Scientist: The target is the divalent-cation tolerance protein CutA, from Burkholderiales.

Target sequence: MDDDVLLVMTNVPNLTVAKTVSRYLVGQGMAACVNIQPGVKSYYRWEGVIRQANETTLLVKTTRERYADVEAAIKALSPYDLPEIVALPVEQGLPAYLEWVRAETRAVTVIQTKK

Starting minibinder: NNFKIKDEKDNKRYQRLLRKADIAAAIYIFFKELNKKLKKELKKVDGGNEKEREELEEEIEQAKVMMVIFAKKYRKALKELIELIKKALKQ

Co-folded model of the target and the binder:
Amino acid sequence: MDDDVLLVMTNVPNLTVAKTVSRYLVGQGMAACVNIQPGVKSYYRWEGVIRQANETTLLVKTTRERYADVEAAIKALSPYDLPEIVALPVEQGLPAYLEWVRAETRAVTVIQTKK
Amino acid sequence: NNFKIKDEKDNKRYQRLLRKADIAAAIYIFFKELNKKLKKELKKVDGGNEKEREELEEEIEQAKVMMVIFAKKYRKALKELIELIKKALKQ
Repeated sequence: MDDDVLLVMTNVPNLTVAKTVSRYLVGQGMAACVNIQPGVKSYYRWEGVIRQANETTLLVKTTRERYADVEAAIKALSPYDLPEIVALPVEQGLPAYLEWVRAETRAVTVIQTKK
Repeated sequence: NNFKIKDEKDNKRYQRLLRKADIAAAIYIFFKELNKKLKKELKKVDGGNEKEREELEEEIEQAKVMMVIFAKKYRKALKELIELIKKALKQ
């Protein structure tokens, strides 16, 4: 379903980038809410070496309809060449909360209903 | 816009550049409007609330930084689009 609620996770290098991405996603109606979790320690293998990084995680509440917009915005705003972006479908949630997410992210027809 | 470049590889690049330009423009416009809104809010801050003033000034500066970055990205994408269109018109 296009209005299925998704939890999108991504990491950014610091709080400044996290706030910038969050303002854009929410301000454009691409996400209903973004939680910012600083103080994340990441371990990963890169070019054969185990690396560590301090990162900030974003938890983005959106819908399947808006996922492509969210992904594109994160790619444009993130300083990483390969940003971590994964989406999980929300199997269950408080119905009123899920409907709020759908309402806040529903694509508006931008044909400019101009007078 | 129904314009398509005959070479399929070049047409895919053309479509990607269009999306890149659209995204850069959208981000630029968003931060331009946010910058304006924050400047109006700054004028309303009580003179005794220095913390609120400092926070707004930082947000205004960050919005300006984003405007500069995405204005550059937009112009670069347009330049590449023009070059690709010129190439296609010679075919």

Colleague: Every structure and outcome here is computed, with nothing measured in a lab.

Scientist: True or false: I23S+F30N in the binder weakens binding.

Colleague: True, predicted binding is far weaker, so the starting design stays. Binder Phe30 lies against target Arg23, Tyr24, Gly27 and Gln28, while binder Ile23 grazes target Ala72 and Ala76. The mutant has no reliable placement. Losing the broad aromatic contact is a plausible cause, though either edit could contribute.

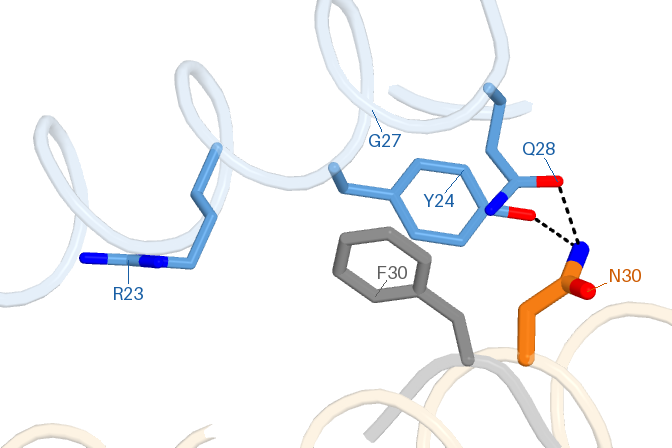
Binder edit F30N, with the old side chain gray, the new one orange, and target Arg23, Tyr24, Gly27 and Gln28 blue. These views use one predicted model apiece and draw its polar contacts as dashes; the description keeps to bonds found in a majority of the models.

Scientist: Does I27V+L34Q+K73Q help or hurt?

Colleague: It hurts predicted binding and is dropped. Binder Ile27 reaches target Tyr24 and Leu77, but the shorter valine keeps only Tyr24. Binder Gln34 turns a light touch on target Arg23 into a hydrogen bond, while Gln73 loses lysine's faint contact with target Ala76. The new bond may not repay the lost hydrophobic packing.

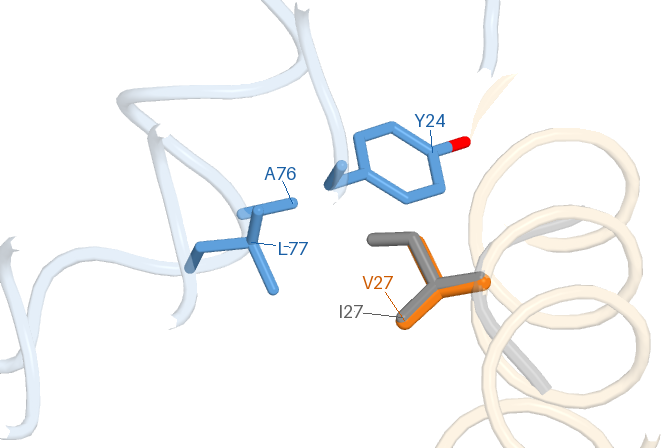
Binder edit I27V with target Tyr24, Ala76 and Leu77.

Scientist: What happens to binding with A26H+F70M+K72Q?

Colleague: It is predicted to weaken, so we keep the start. Binder Phe70 rests on target Ala76 and Leu77, whereas methionine only brushes Ala76. Binder His26 still grazes target Tyr24 but loses Gln28, and binder position 72 has no lasting contact either way. New contacts elsewhere, including binder Met66 on target Leu77, apparently don't compensate.

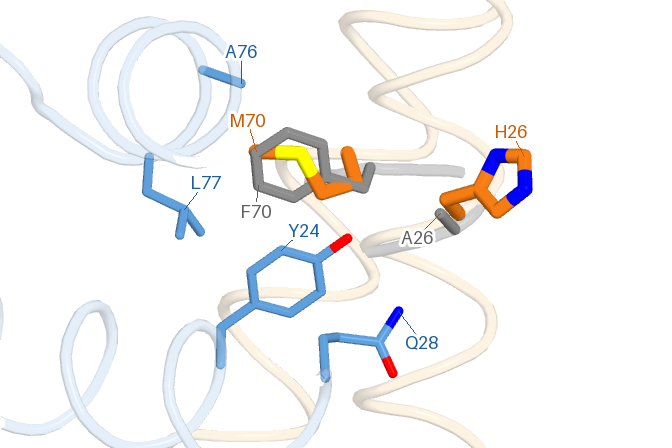
Binder edits F70M+A26H with target Tyr24, Gln28, Ala76 and Leu77.

Scientist: Tell me whether I27K+F31V raises binding.

Colleague: It doesn't; it lowers predicted binding sharply and is discarded. Binder Ile27 normally covers target Tyr24 and Leu77, and Phe31 meets target Thr20. The mutant's position is uncertain, but a charge on that greasy patch and a smaller neighbor could both undermine packing.

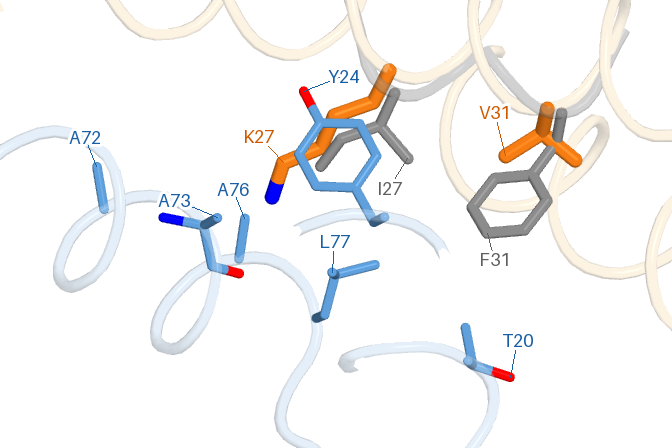
Binder edits I27K+F31V, overlaid on the earlier design's pose, with target Thr20, Tyr24 and Leu77.

Scientist: Could I23T+Q62F+M66H boost binding?

Colleague: No, a large drop is predicted, and the start stands. In the binder's second helix, Gln62 touches target Thr16 and hydrogen-bonds to Thr20, which binder Met66 also contacts. Phenylalanine cannot make that bond, and the other edits add polarity. With no dependable arrangement for the mutant, the cause stays open.

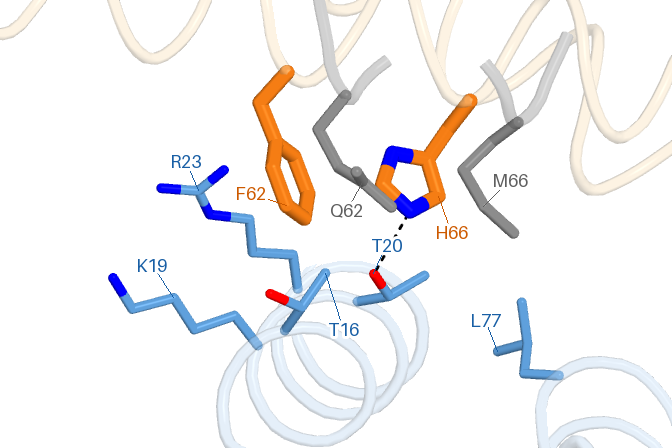
Binder edits Q62F+M66H with target Thr16, Lys19, Thr20, Arg23 and Leu77.

Scientist: True or false: F30M+L34Y makes a weaker binder.

Colleague: True, much weaker in the prediction, so neither edit stays. The mutant doesn't dock convincingly. Flexible methionine may poorly replace binder Phe30's flat ring, or tyrosine may crowd the spot where binder Leu34 just reaches target Arg23.

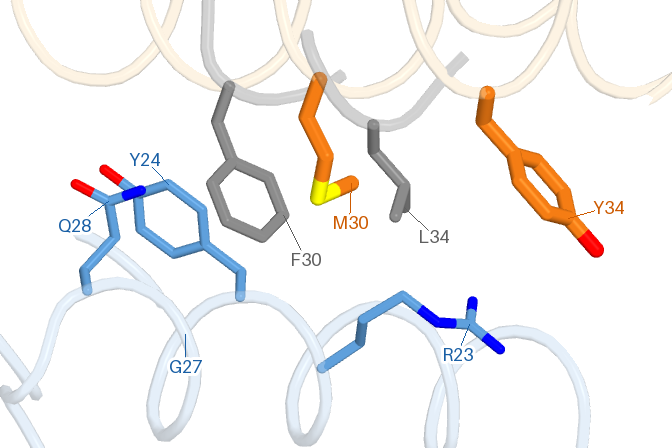
Binder edits F30M+L34Y with target Arg23, Tyr24, Gly27 and Gln28.

Scientist: Does I23V+V45A+E59D help or hurt?

Colleague: It helps predicted binding, making this the best design so far. Binder Glu59 forms a salt bridge with target Arg23; Asp59 pairs with both target Lys19 and Arg23, and also packs against the arginine. The shorter acid may fit these positive charges better. Binder Phe31 gains target Tyr24 too. Binder Val23 keeps isoleucine's light contacts and position 45 has no steady ones, but no edit is isolated.

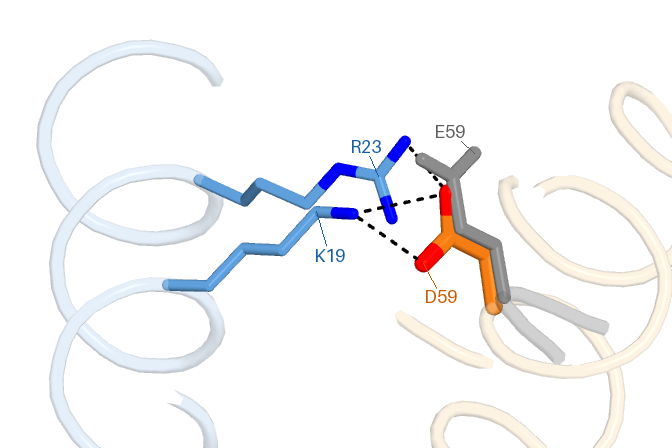
Binder edit E59D with target Lys19 and Arg23.

Scientist: What happens if we add L38F+Q62V+F70M?

Colleague: Predicted binding is roughly unchanged, so they aren't kept. Binder Phe38 sits more firmly on target Arg23 than leucine does, but Val62 loses the hydrogen bond to target Thr20, and Met70 only skims target Ala76 and Leu77. Elsewhere, binder Arg19 gains a salt bridge to target Asp69, while other packing shifts both ways. Gains and losses may cancel.

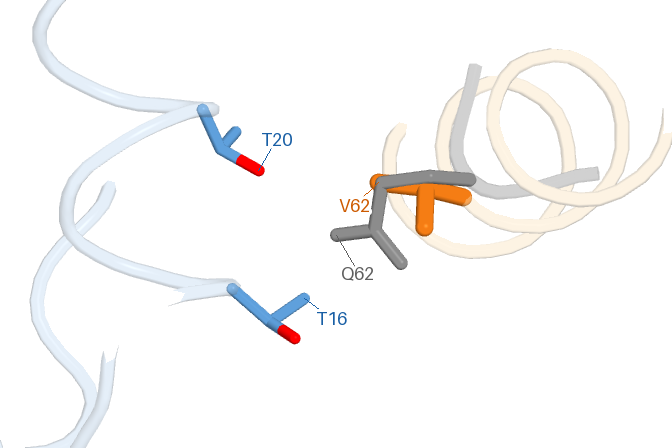
Binder edit Q62V with target Thr16 and Thr20.

Scientist: Say whether M66T+F70M raises binding.

Colleague: It does in the prediction, and both edits join the best design so far. Binder Thr66 keeps methionine's contact with target Thr20, while Met70 holds target Ala76 but gives up Leu77. Binder Val23 settles onto target Ala72, and Gln62 loses its hydrogen bond. These contacts don't clearly explain the gain; perhaps the smaller pair lets the helices seat better.

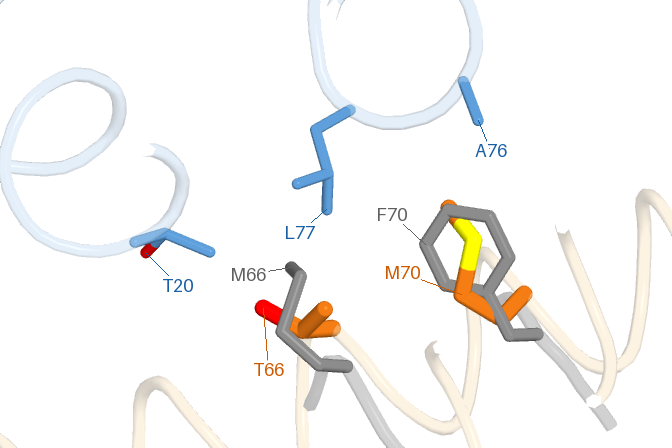
Binder edits F70M+M66T with target Thr20, Ala76 and Leu77.

Scientist: Could I27L+F30P+L38M strengthen binding?

Colleague: No, computed binding falls steeply, and the mutant is set aside. No trustworthy complex emerges. Proline removes binder Phe30's ring and tends to disrupt helices, making it a likelier culprit than the milder swaps at binder Ile27 and peripheral Leu38.

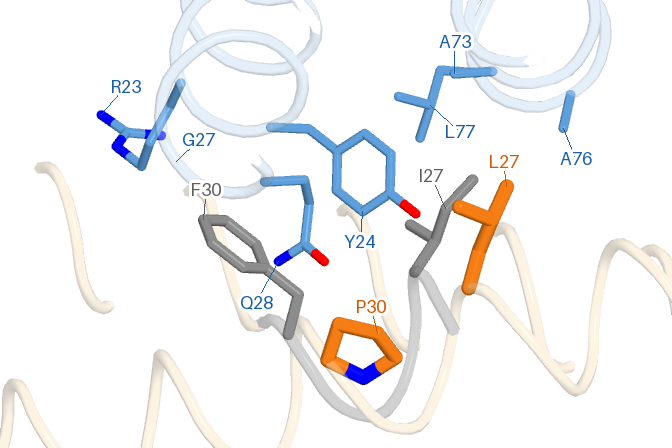
Binder edits I27L+F30P with target Arg23, Tyr24, Gly27, Gln28 and Leu77.

Scientist: True or false: V23A+T66D weakens binding.

Colleague: True, the predicted loss is large, so both are dropped. Binder Asp66 still meets target Thr20 and even adds a hydrogen bond, but Ala23 loses valine's packing on target Ala72. Binder Asp59 also loses target Lys19, although binder Lys73 gains hydrogen bonds to the target backbone. Partly burying a charge may cost more than the added bonds return.

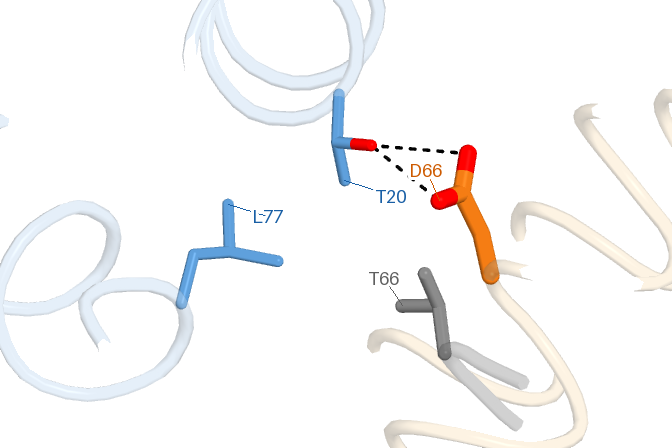
Binder edit T66D with target Thr20 and Leu77.

Scientist: Does R19N+T66V help or hurt?

Colleague: Neither, by prediction, so the best design so far stays. Binder Asn19 trades the salt bridge with target Asp69 for a slight touch on Ala72. Binder Val66, shaped much like threonine, lightly meets target Thr20 and Leu77. Both that bridge and the binder threonine's hydroxyl seem dispensable.

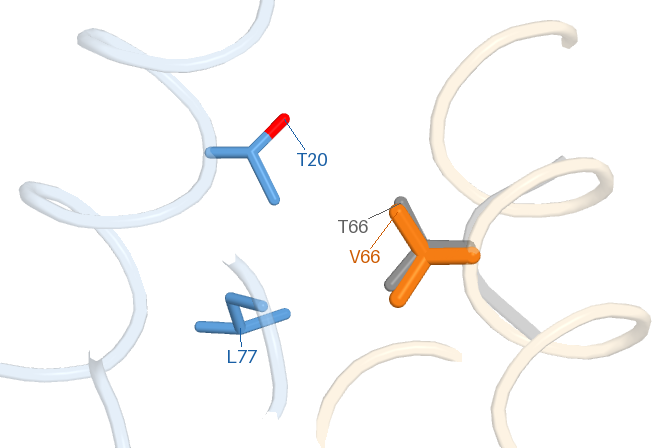
Binder edit T66V with target Thr20 and Leu77.

Scientist: What happens with R19A+F31I+M70F?

Colleague: Modelled binding gets much weaker, and nothing carries forward. Binder Phe31 lies against target Thr20 and Tyr24, whereas isoleucine scarcely reaches Thr20. Binder Ala19 loses the salt bridge, while Phe70 regains target Leu77. Since the bridge seems expendable, I suspect the missing ring at binder position 31, though reversing F70M may matter too.

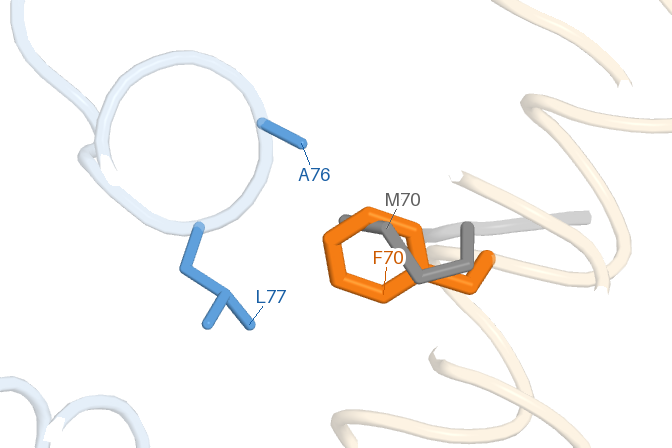
Binder edit M70F with target Ala76 and Leu77.

Scientist: Tell me whether I27L+F30S raises binding.

Colleague: It doesn't; predicted binding is far lower, so it is rejected. Binder Ile27 and Phe30 both press on target Tyr24, and the mutant cannot be placed with confidence. Small, polar serine probably cannot cover the surface the ring does.

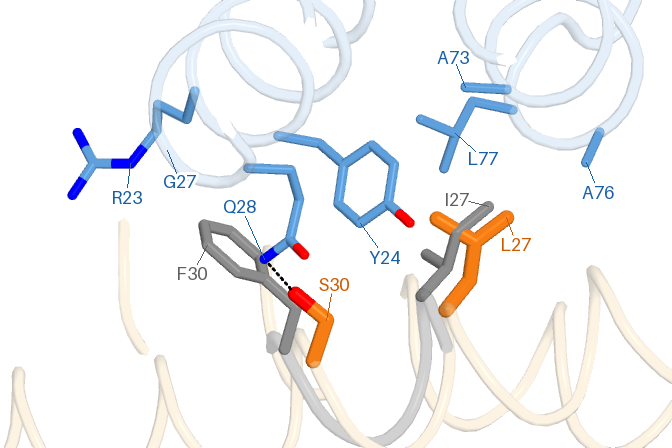
Binder edits F30S+I27L with target Arg23, Tyr24, Gly27, Gln28 and Leu77.

Scientist: Could R19N+L38F boost binding?

Colleague: No, it is expected to stay level, and the edits aren't adopted. Binder Asn19 again gives up target Asp69, and Phe38 only brushes target Arg23, as leucine does. Both positions look peripheral.

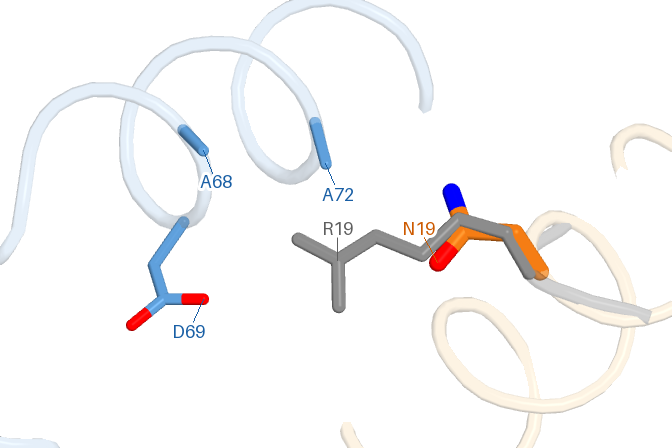
Binder edit R19N with target Ala68, Asp69 and Ala72.

Scientist: True or false: R19Y+F31R makes a weaker binder.

Colleague: True, far weaker as modelled, so we leave it behind. No reliable bound structure appears. Arginine puts a charge where binder Phe31 meets target Thr20 and Tyr24, which plausibly matters more than losing binder Arg19's bridge.

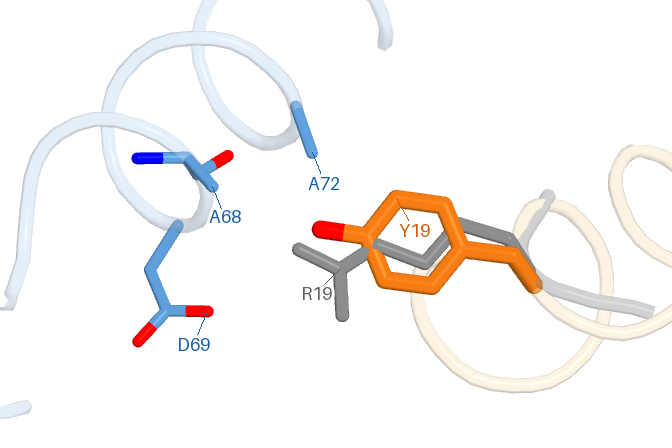
Binder edit R19Y, overlaid on the earlier design's pose, with target Ala68, Asp69 and Ala72.

Scientist: Does K20Q+Q62I help or hurt?

Colleague: Neither; predicted binding is about the same, and the design stays unchanged. Binder position 20 has no persistent contact before or after, and Ile62 rests on target Thr16 as glutamine does. Packing there apparently needs no amide.

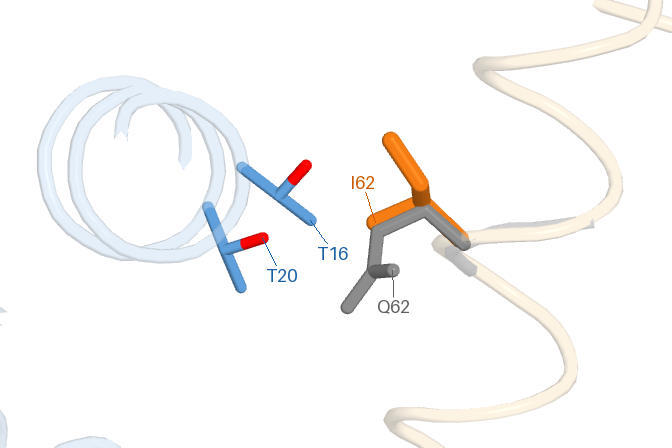
Binder edit Q62I with target Thr16 and Thr20.

Scientist: What happens if we go with R19K+I27L+D59Q?

Colleague: Predicted binding gets far weaker, so these are dropped. Neutral binder Gln59 still contacts target Arg23, with a hydrogen bond, but loses the salt bridges to target Lys19 and Arg23. Binder Lys19 merely grazes target Asp69, while Leu27 retains target Tyr24 and Leu77. The lost negative charge is a likely cause, though I27L appears only in mutants that fare badly.

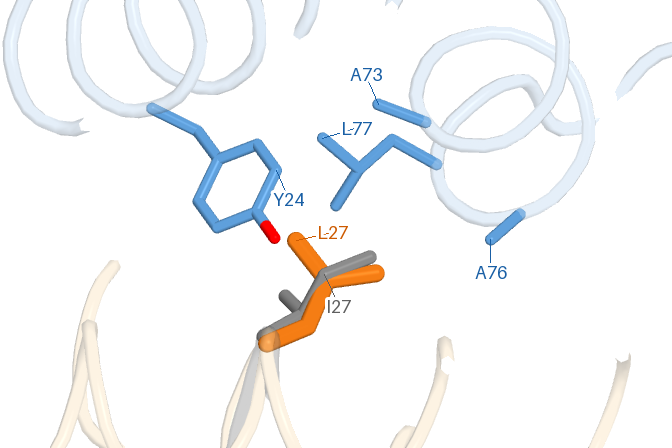
Binder edit I27L with target Tyr24, Ala73, Ala76 and Leu77.

Scientist: Which design is best overall?

Colleague: The one carrying I23V+V45A+E59D+M66T+F70M. It is predicted to bind better than the start, with a confidently modelled interface.

Final sequence: NNFKIKDEKDNKRYQRLLRKADVAAAIYIFFKELNKKLKKELKKADGGNEKEREELEEDIEQAKVTMVIMAKKYRKALKELIELIKKALKQ

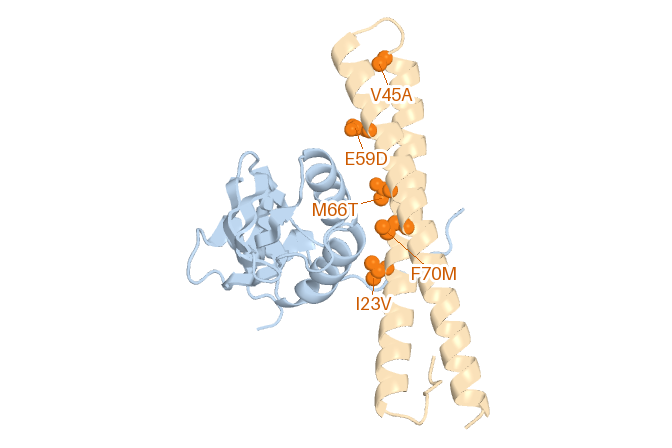
The whole final complex, with the target pale blue, the binder pale orange, and side chains that differ from the start as orange spheres.

Scientist: So what does this target want from a binder?

Colleague: The predictions favor a hydrophobic center on the binder's first helix: Ile27 against target Tyr24 and Leu77, Phe30 across target Arg23, Tyr24, Gly27 and Gln28, and Phe31 on target Thr20 and Tyr24. Binder Val23 extends it to target Ala72.

On the binder's second helix, they favor an acid at 59, with aspartate reaching target Lys19 and Arg23, and a compact, uncharged threonine or valine at 66 near target Thr20, paired with binder Met70 on target Ala76. Binder positions 19, 38 and 62 tolerate some variety.

Because the edits come in groups, these preferences are inferences. Still, the predictions argue against replacing the binder's rings at 30 and 31, putting charge at 27, 31 or 66, making 23 tiny or polar, neutralizing 59, or placing proline in the contact helix. An extra hydrogen bond is no reliable substitute for that packing and charge pairing.